Researcher: The target is a DUF4154 domain-containing protein from Crocinitomicaceae.

Target sequence: MDPEVTQMKDTRSPVKAMYLYNFATLIDWPSEYRKGNFVIGVYGNKEGVYDNLKSKFEGKDIGSQEIVVKNYTSASQISKAHILYVTPRSSAQVGSLNSQFKGKSTLIVSEKSGHLSKGAAINFVVKGTSQKFEINKGNAKKHKLVIADRLLKLASNVVE

Starting binder: DEAEEVLELLILYNELADSKDKKDEETLKAKLREALKPFGFEGNTPFGFFDEDGKLVFSFKID

In silico complex, binder last:
């Protein structure tokens, strides 16, 4: 499949990349995460969200931090990440990734029905014809993440 | 501010996806088209909306 044709059919991935960028700007991390680069990690395949993040948002600033986009294919590759987006192809790993990051402040973003109950703080969902997301505030709080009201209002569903 | 522009784009995206009024749709498409240009959607890229089964519901070209 020609990459140009595949990218033209996947209009949801650019929207997901834009959401991930806004999650970075509308969520507050604790102080030990405010030094160095702001790491947006993609666990899974590169096609779609990773490529969009890399080409459009890498190098942009979150306050004094510069965005670095990384792709991971195994959990052992991940040292520190502010955001970890788990692609649909890797959704089976959300639970184990959540356990690995217990006590850390990594925002886990999933894309599979029911995955807020598996530890994700944000889950991408499709409602009608648009890419949306839902939030689990309890999971975000466990990771010491504070979500701005503007982001909560944009979510299609917020679980306490 | 660039983060604010992206947030407004996402709001427009959702408004377009939820619109049922043809007059609003054309206005939203025009605004979305302009907002998407800095992010590389200009040119030959079709911008489409899909249901949960992956079926195309509607689309338009950015330019």
């Amino acid at each position: 499949m020609d990459p140009e044709v595949t990218q033209m059919k996947d209009t949801r991935s650019p929207v997901k990349a834009m959401y991930l960028y806004n999650f970075a700007t509308l969520i507050d991390w604790p102080s030990e995460y405010r030094k160095g680069n702001f790491v947006i990690g993609v666990y899974g395949n590169k096609e779609g969200v990773y490529d969009n993040l890399k080409s459009k948002f890498e190098g942009k600033d979150i306050g004094s931090q510069e965005i670095v986009v990384k792709n991971y294919t195994s959990a052992s590759q991940i040292s520190k990440a502010h955001i970890l987006y788990v692609t649909p192809r890797s959704s089976a790993q959300v639970g184990s990734l959540n356990s690995q990051f217990k006590g850390k402040s990594t925002l886990i973003v999933s894309e599979k029905s029911g995955h807020l109950s598996k530890g994700a703080a944000i889950n991408f969902v499709v409602k009608g014809t648009s890419q949306k997301f839902e939030i689990n505030k309890g999971n975000a709080k466990k990771h010491k993440l504070v979500i701005a009201d503007r982001l909560l209002k944009l979510a299609s569903n917020v679980v306490e | 501010d660039e983060a604010e522009e992206v947030l407004e784009l996402l709001i427009l995206y959702n408004e377009l996806a939820d619109s049922k009024d043809k007059k609003d749709e054309e206005t939203l498409k025009a605004k979305l088209r302009e907002a998407l240009k800095p992010f590389g959607f200009e040119g030959n890229t079709p911008f489409g909306f899909f249901d949960e089964d992956g079926k195309l519901v509607f689309s338009f070209k950015i330019d």

Modeller: Nothing here is measured; all structures and effects on binding are computed predictions.

Researcher: In the first trial, what is your best estimate for D18N+F50Y: does it strengthen, weaken or preserve binding?

Modeller: It weakens it greatly, by this estimate, leaving no reliable pose. Binder D18 forms a salt bridge with target K132, which neutral asparagine cannot keep. Binder F50 hydrogen-bonds to target R12 through backbone, which tyrosine could still do. The lost charge seems the likelier cause.

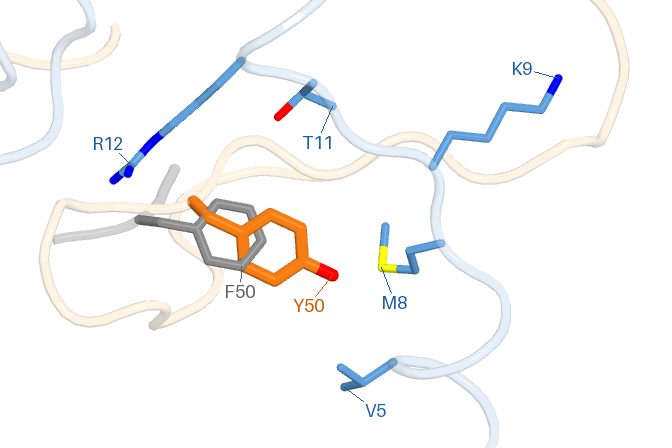
F50Y near target T11 and R12, with the old side chain gray, the new one orange and target residues blue. Here and below, any dashes link polar atoms that lie close in one sampled model; the text goes by what most predictions agree on, which may be fewer bonds.

Researcher: Briefly: L10I+F39Q+F41H and binding?

Modeller: Predicted to impair it. On the binder's first helix, I10 keeps leucine's contacts with target M18 and Y19. But the loop phenylalanines both cover target M18, while their polar replacements only graze target K56 and K9. Losing that hydrophobic cover probably hurts.

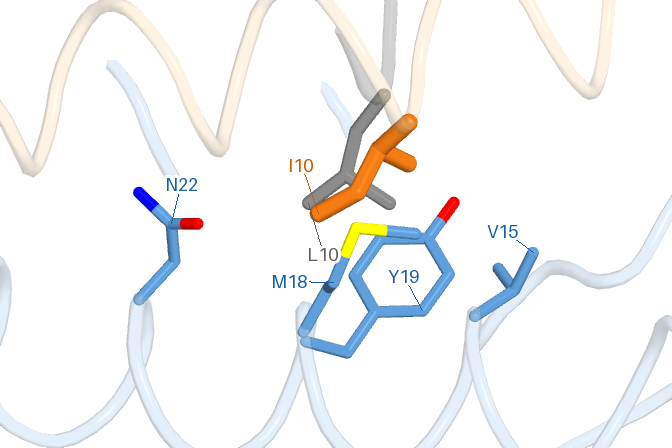
L10I beside target M18 and Y19.

Researcher: Is L10D+P46E predicted to bind more strongly or more weakly?

Modeller: Much more weakly, with no dependable pose. Aspartate would bury a charge where binder L10 meets target M18 and Y19, which is usually costly. Replacing P46, which rests on target M8 from the binder's first strand, may contribute.

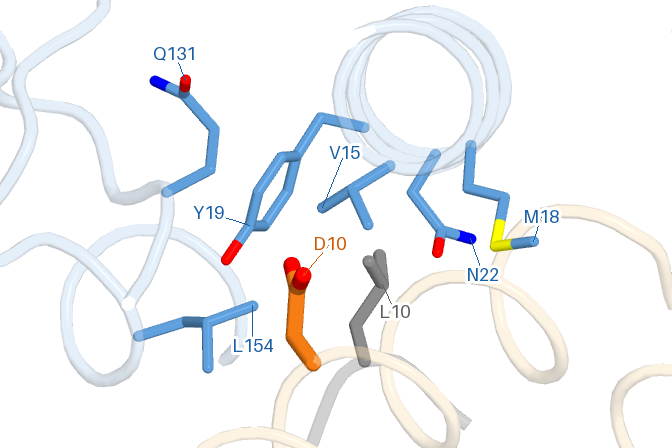
L10D overlaid on the earlier pose, near target M18 and Y19.

Researcher: Is E2H+F47L tolerated without loss of affinity?

Modeller: No, predicted affinity falls. Binder H2 touches target Y21 and K60 but lacks glutamate's salt bridge to K60. Binder L47 keeps phenylalanine's contact with target T11 and adds K9. The new contacts apparently don't make up for the lost charge or ring.

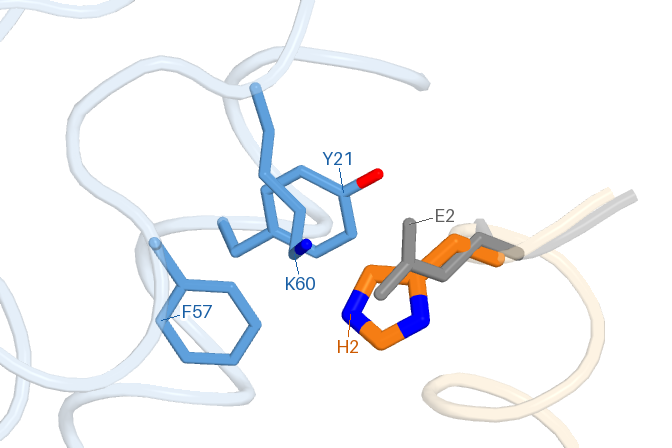
E2H beside target Y21, F57 and K60.

Researcher: Should I expect I11V+A17K to boost binding?

Modeller: No, expect a steep decline, with no settled pose. Binder I11 only brushes target L154, but binder A17 sits against target S130 and makes a backbone hydrogen bond to T129. A long lysine may not fit there.

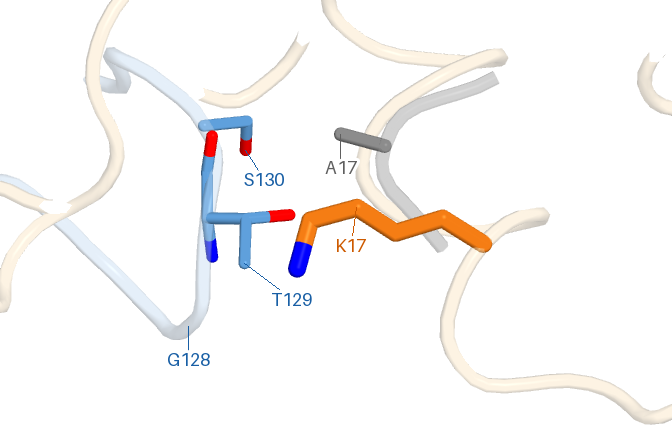
A17K overlaid on the earlier pose, near target T129 and S130.

Researcher: What is your estimate for E2P+F49Y?

Modeller: It weakens binding, by this estimate, and the pose is uncertain. Proline cannot make binder E2's salt bridge with target K60, and tyrosine adds a hydroxyl where binder F49 meets target T129. Both variants lacking E2 fare worse, suggesting its charge helps.

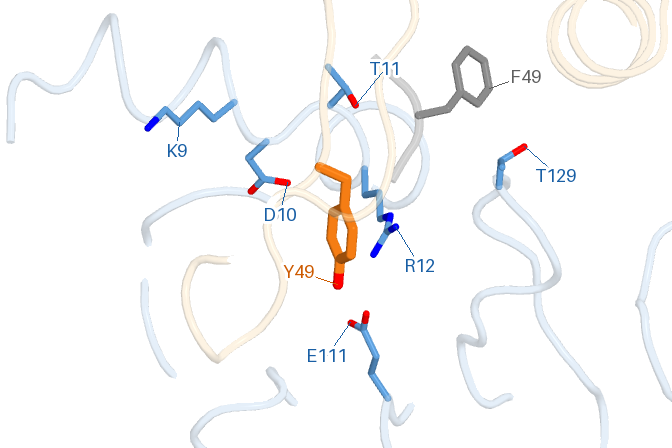
F49Y overlaid on the earlier pose, near target R12 and T129.

Researcher: Briefly: T45E+F50Y+D53N?

Modeller: Predicted to improve binding, so this becomes the parent sequence. In a binder loop, T45 skims target M8, whereas E45 lies against target K9, plausibly helped by their opposite charges. Binder Y50 keeps the backbone bond to target R12, and position 53 has no lasting contact either way. No substitution can take sole credit, but tyrosine's acceptance here points further toward D18N in the first trial.

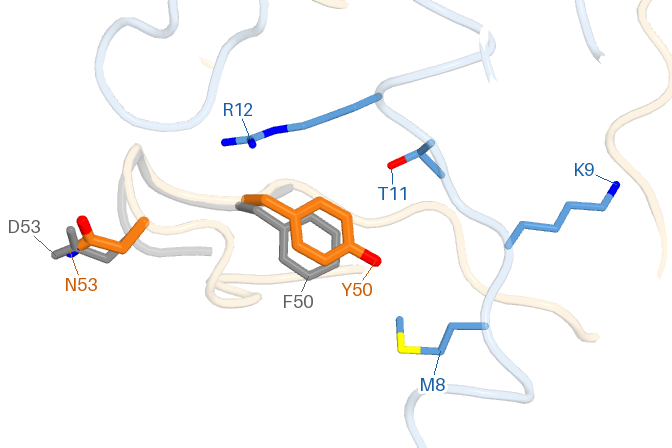
F50Y and D53N, with target K9, T11 and R12.

Researcher: Pick the word for N14Q+L16A: stronger or weaker?

Modeller: Weaker, by a wide predicted margin, and without a trustworthy pose. Helix residue N14 hydrogen-bonds to target Y19 and S130, and glutamine moves that amide one carbon outward. Binder L16 makes no steady target contact, though it could support the fold. Either change might be responsible.

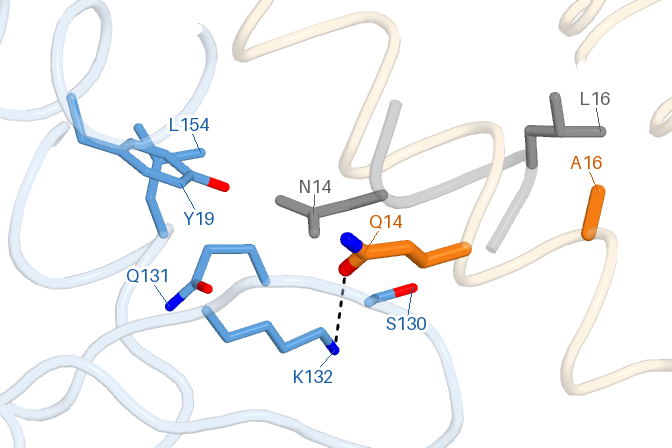
N14Q and L16A, with target Y19, S130 and K132.

Researcher: Is F39D+F47N tolerated?

Modeller: No, much of the predicted affinity is lost, along with any clear pose. Binder F39 covers target M18, and binder F47 lies on target T11. Small polar side chains probably cannot replace those broad nonpolar surfaces.

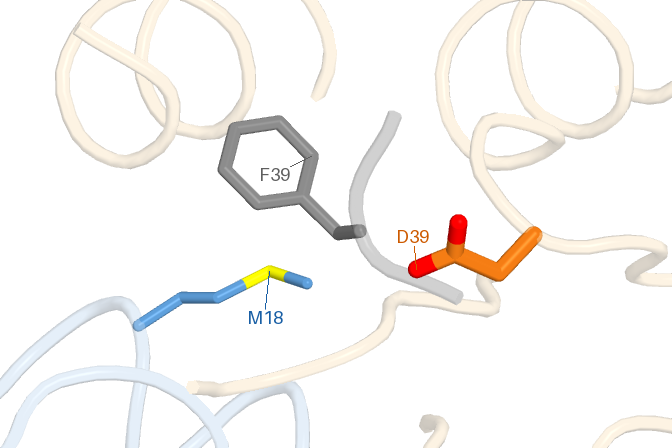
F39D overlaid on the earlier pose, beside target M18.

Researcher: Should I expect a boost from L10V+E45D+D51N?

Modeller: No, expect a sharp drop and an unresolved pose. Valine is shorter than binder L10 and less suited to a helix, so it may fit poorly against target M18 and Y19. Aspartate also shortens binder E45's reach toward target K9. Binder D51's bond to target R12 uses backbone, so D51N is harder to judge.

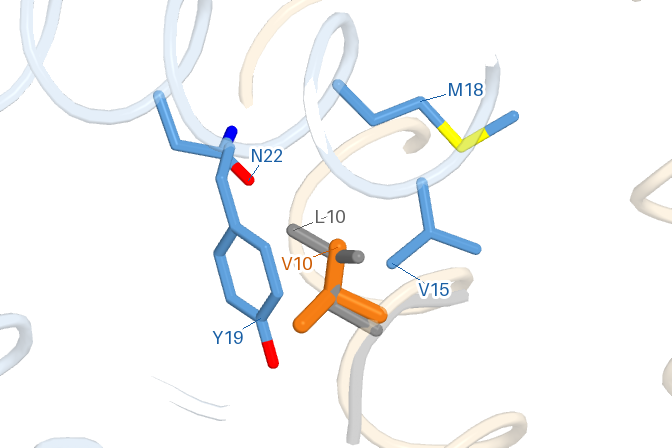
L10V beside target M18 and Y19.

Researcher: Does A3W+L9F+L10F strengthen, weaken or preserve binding?

Modeller: It weakens it severely, by this estimate, and no convincing pose emerges. Binder A3 nestles against target Y21 and T25, while both binder leucines touch target M18. The larger rings probably crowd this closely fitted helix face.

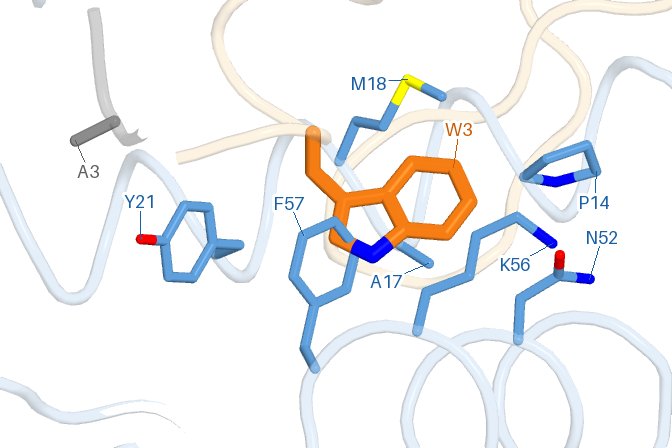
A3W overlaid on the earlier pose, near target M18, Y21 and F57.

Researcher: Briefly: K22P+D63N and binding?

Modeller: The prediction improves, and both substitutions join the parent sequence. Neither position, in the binder's second helix or at its C-terminus, holds a target contact before or after. Binder Y50 even loses its backbone bond to target R12, so the contacts don't explain the gain.

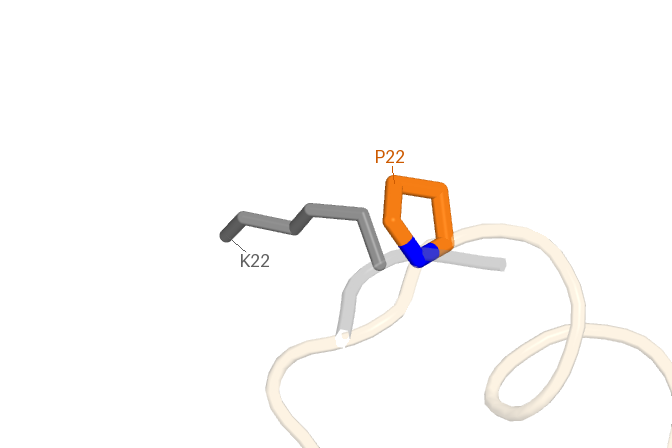
K22P, with no target residue close enough to draw.

Researcher: Stronger or weaker for N14Q+S19E+P46R?

Modeller: Far weaker in the prediction, with no reliable pose. The substitutions alter binder N14, bonded to target Y19, and binder P46, resting on target M8. They also add a charge at binder S19, a loop residue without steady target contact. This trial alone cannot separate them.

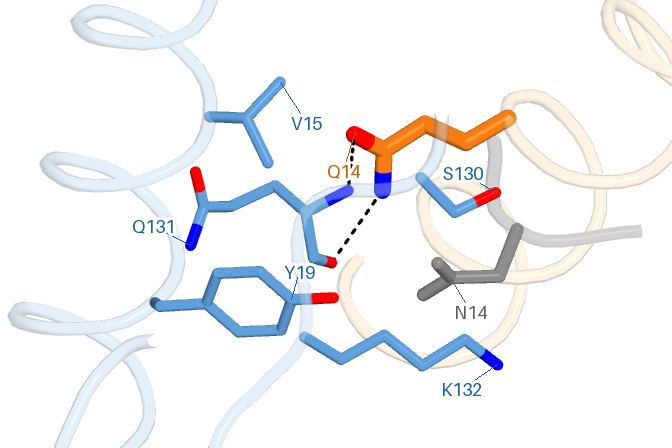
N14Q near target Y19, Q131 and K132.

Researcher: Is N14Q+T27K tolerated without loss of affinity?

Modeller: No, the computed loss is large and the pose undetermined. Binder N14's bond to target Y19 is again at stake, while T27, in the binder's second helix, has no regular target partner. The cause is unclear.

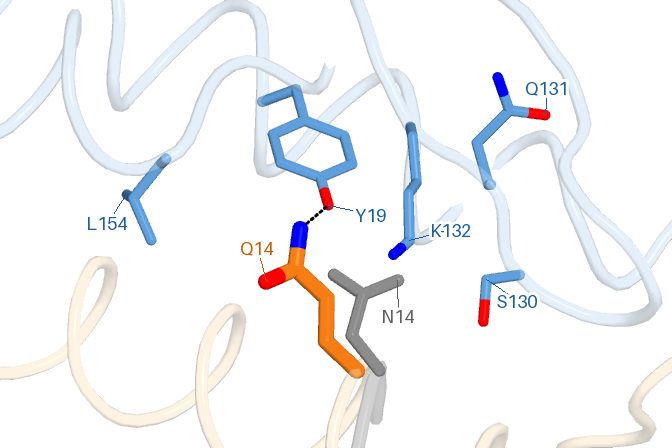
N14Q beside target Y19 and S130.

Researcher: Should I expect N14Q+E25Q to boost binding?

Modeller: No, expect a decline. Binder Q14 keeps the hydrogen bond to target Y19, so glutamine can fit. Binder position 25 makes no steady contact with either side chain, leaving the loss unexplained.

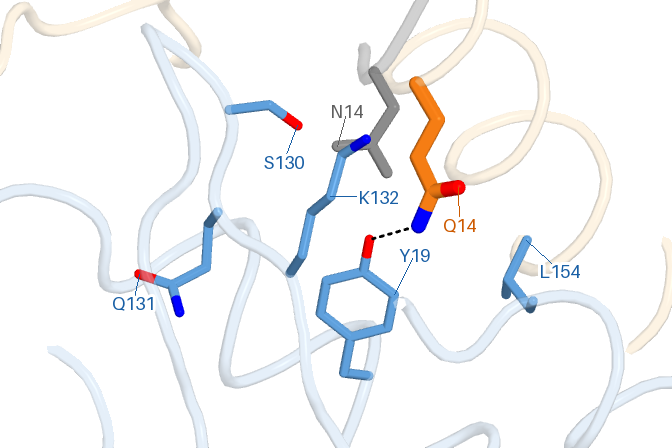
N14Q with target Y19, K132 and L154.

Researcher: Your best estimate for E2R+E45Q+F47L?

Modeller: Much weaker binding, by this estimate. Binder R2 touches target Y21 but puts a positive charge beside target K60, likely turning a salt bridge into repulsion. Binder Q45, like the glutamate in this parent sequence, only grazes target K9, and also brushes K56. At binder position 47, leucine trades target T11 for P14.

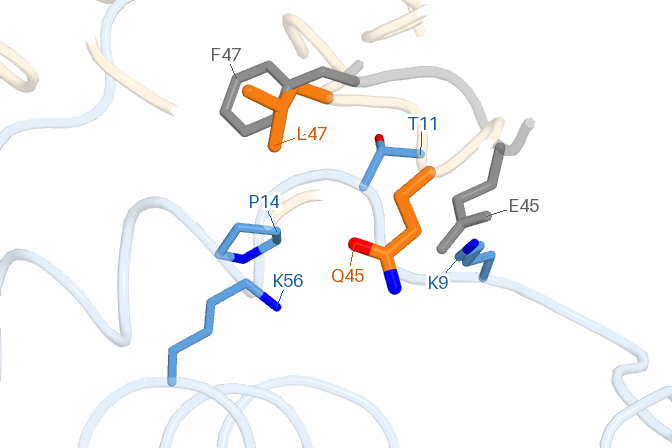
F47L and E45Q near target K9, T11, P14 and K56, with the old binder overlaid on the new pose.

Researcher: Briefly: L10T+Y50D?

Modeller: Predicted to impair binding badly, with no credible pose. Threonine brings a small, polar side chain to target M18 and Y19, and aspartate removes the binder ring now lying against target R12. Every replacement for L10 has come in a poorer variant, though always with other substitutions.

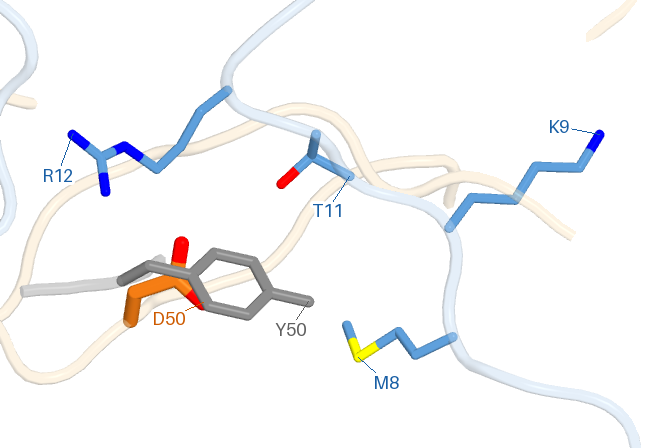
Y50D overlaid on the earlier pose, near target T11 and R12.

Researcher: Pick the word for N14Q+N44D: stronger or weaker?

Modeller: Weaker, and greatly so in the prediction, which finds no firm pose. Binder position 14 faces target Y19, which glutamine can reach, and binder loop residue N44 has no persistent target contact. The contacts offer no clear cause.

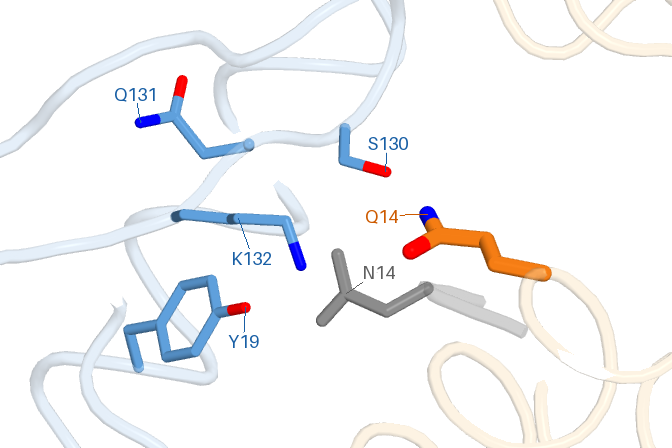
N14Q overlaid on the earlier pose, near target Y19 and K132.

Researcher: Is N14Q+P46R tolerated without loss of affinity?

Modeller: Yes, and predicted affinity even improves, so both are kept. Binder Q14 retains the bond to target Y19 and now lies against target K132. Binder R46 keeps proline's contact with target M8. Elsewhere, binder S59 gains M8 and L7 gains target L26, while binder F49 leaves target T129. The added packing may explain the gain, but N14Q's earlier showings argue against crediting it alone. The much poorer N14Q+S19E+P46R differs only by S19E, which identifies that substitution as harmful in this combination.

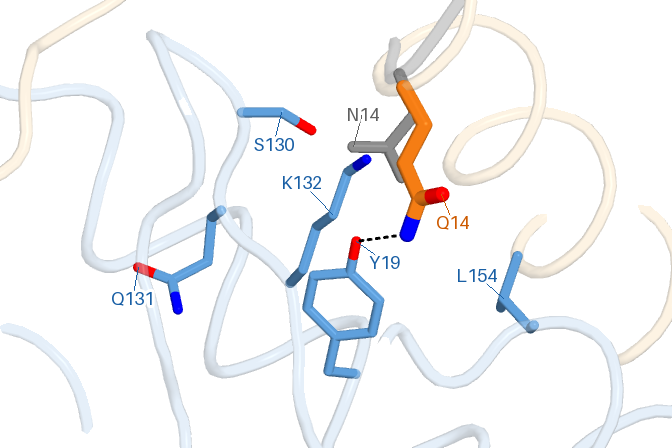
N14Q beside target Y19, S130 and K132.

Researcher: Which design is best overall?

Modeller: That last one, predicted to bind far better than the start, with a confidently modelled interface. It carries N14Q+K22P+T45E+P46R+F50Y+D53N+D63N.

Final binder: DEAEEVLELLILYQELADSKDPKDEETLKAKLREALKPFGFEGNERFGFYDENGKLVFSFKIN

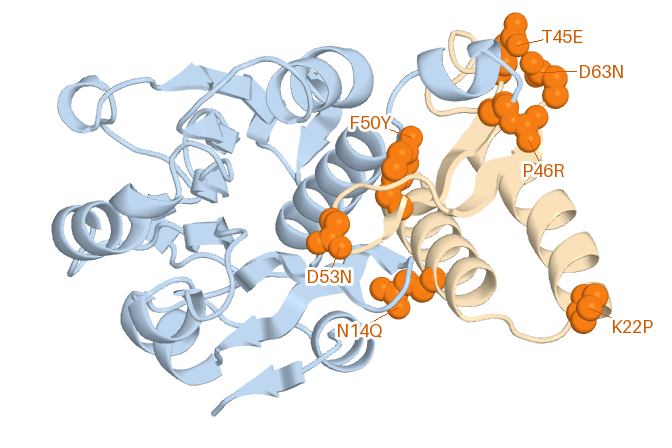
The final complex, with the target pale blue, the binder pale orange and side chains that differ from the start as orange spheres.

Researcher: What does this target want from a binder?

Modeller: The predictions favor a hydrophobic core around target M18, made of binder V6, L9 and L10 from the helix and F39 and F41 from the loop. Beside it, binder L7 meets target L26, and Y13 meets target V15, S130 and Q131. Binder positions 3 and 17 seem best kept small.

At the edges, they favor acidic binder residues facing the target's positive charges: E2 with K60, E4 with R150 and D18 with K132. An amide at binder position 14 bonds to target Y19, with glutamine favored only alongside R46. Along the binder's strand, R46 meets target M8, G48 bonds to target T11 through backbone, and aromatics at 47 and 50 cover target T11 and R12.

They disfavor polar or oversized side chains in the core, losing the salt bridges, a positive charge beside target K60, and glutamate at binder position 19. Most of these lessons are inferred from grouped substitutions, and even positions without target contacts can shift the prediction.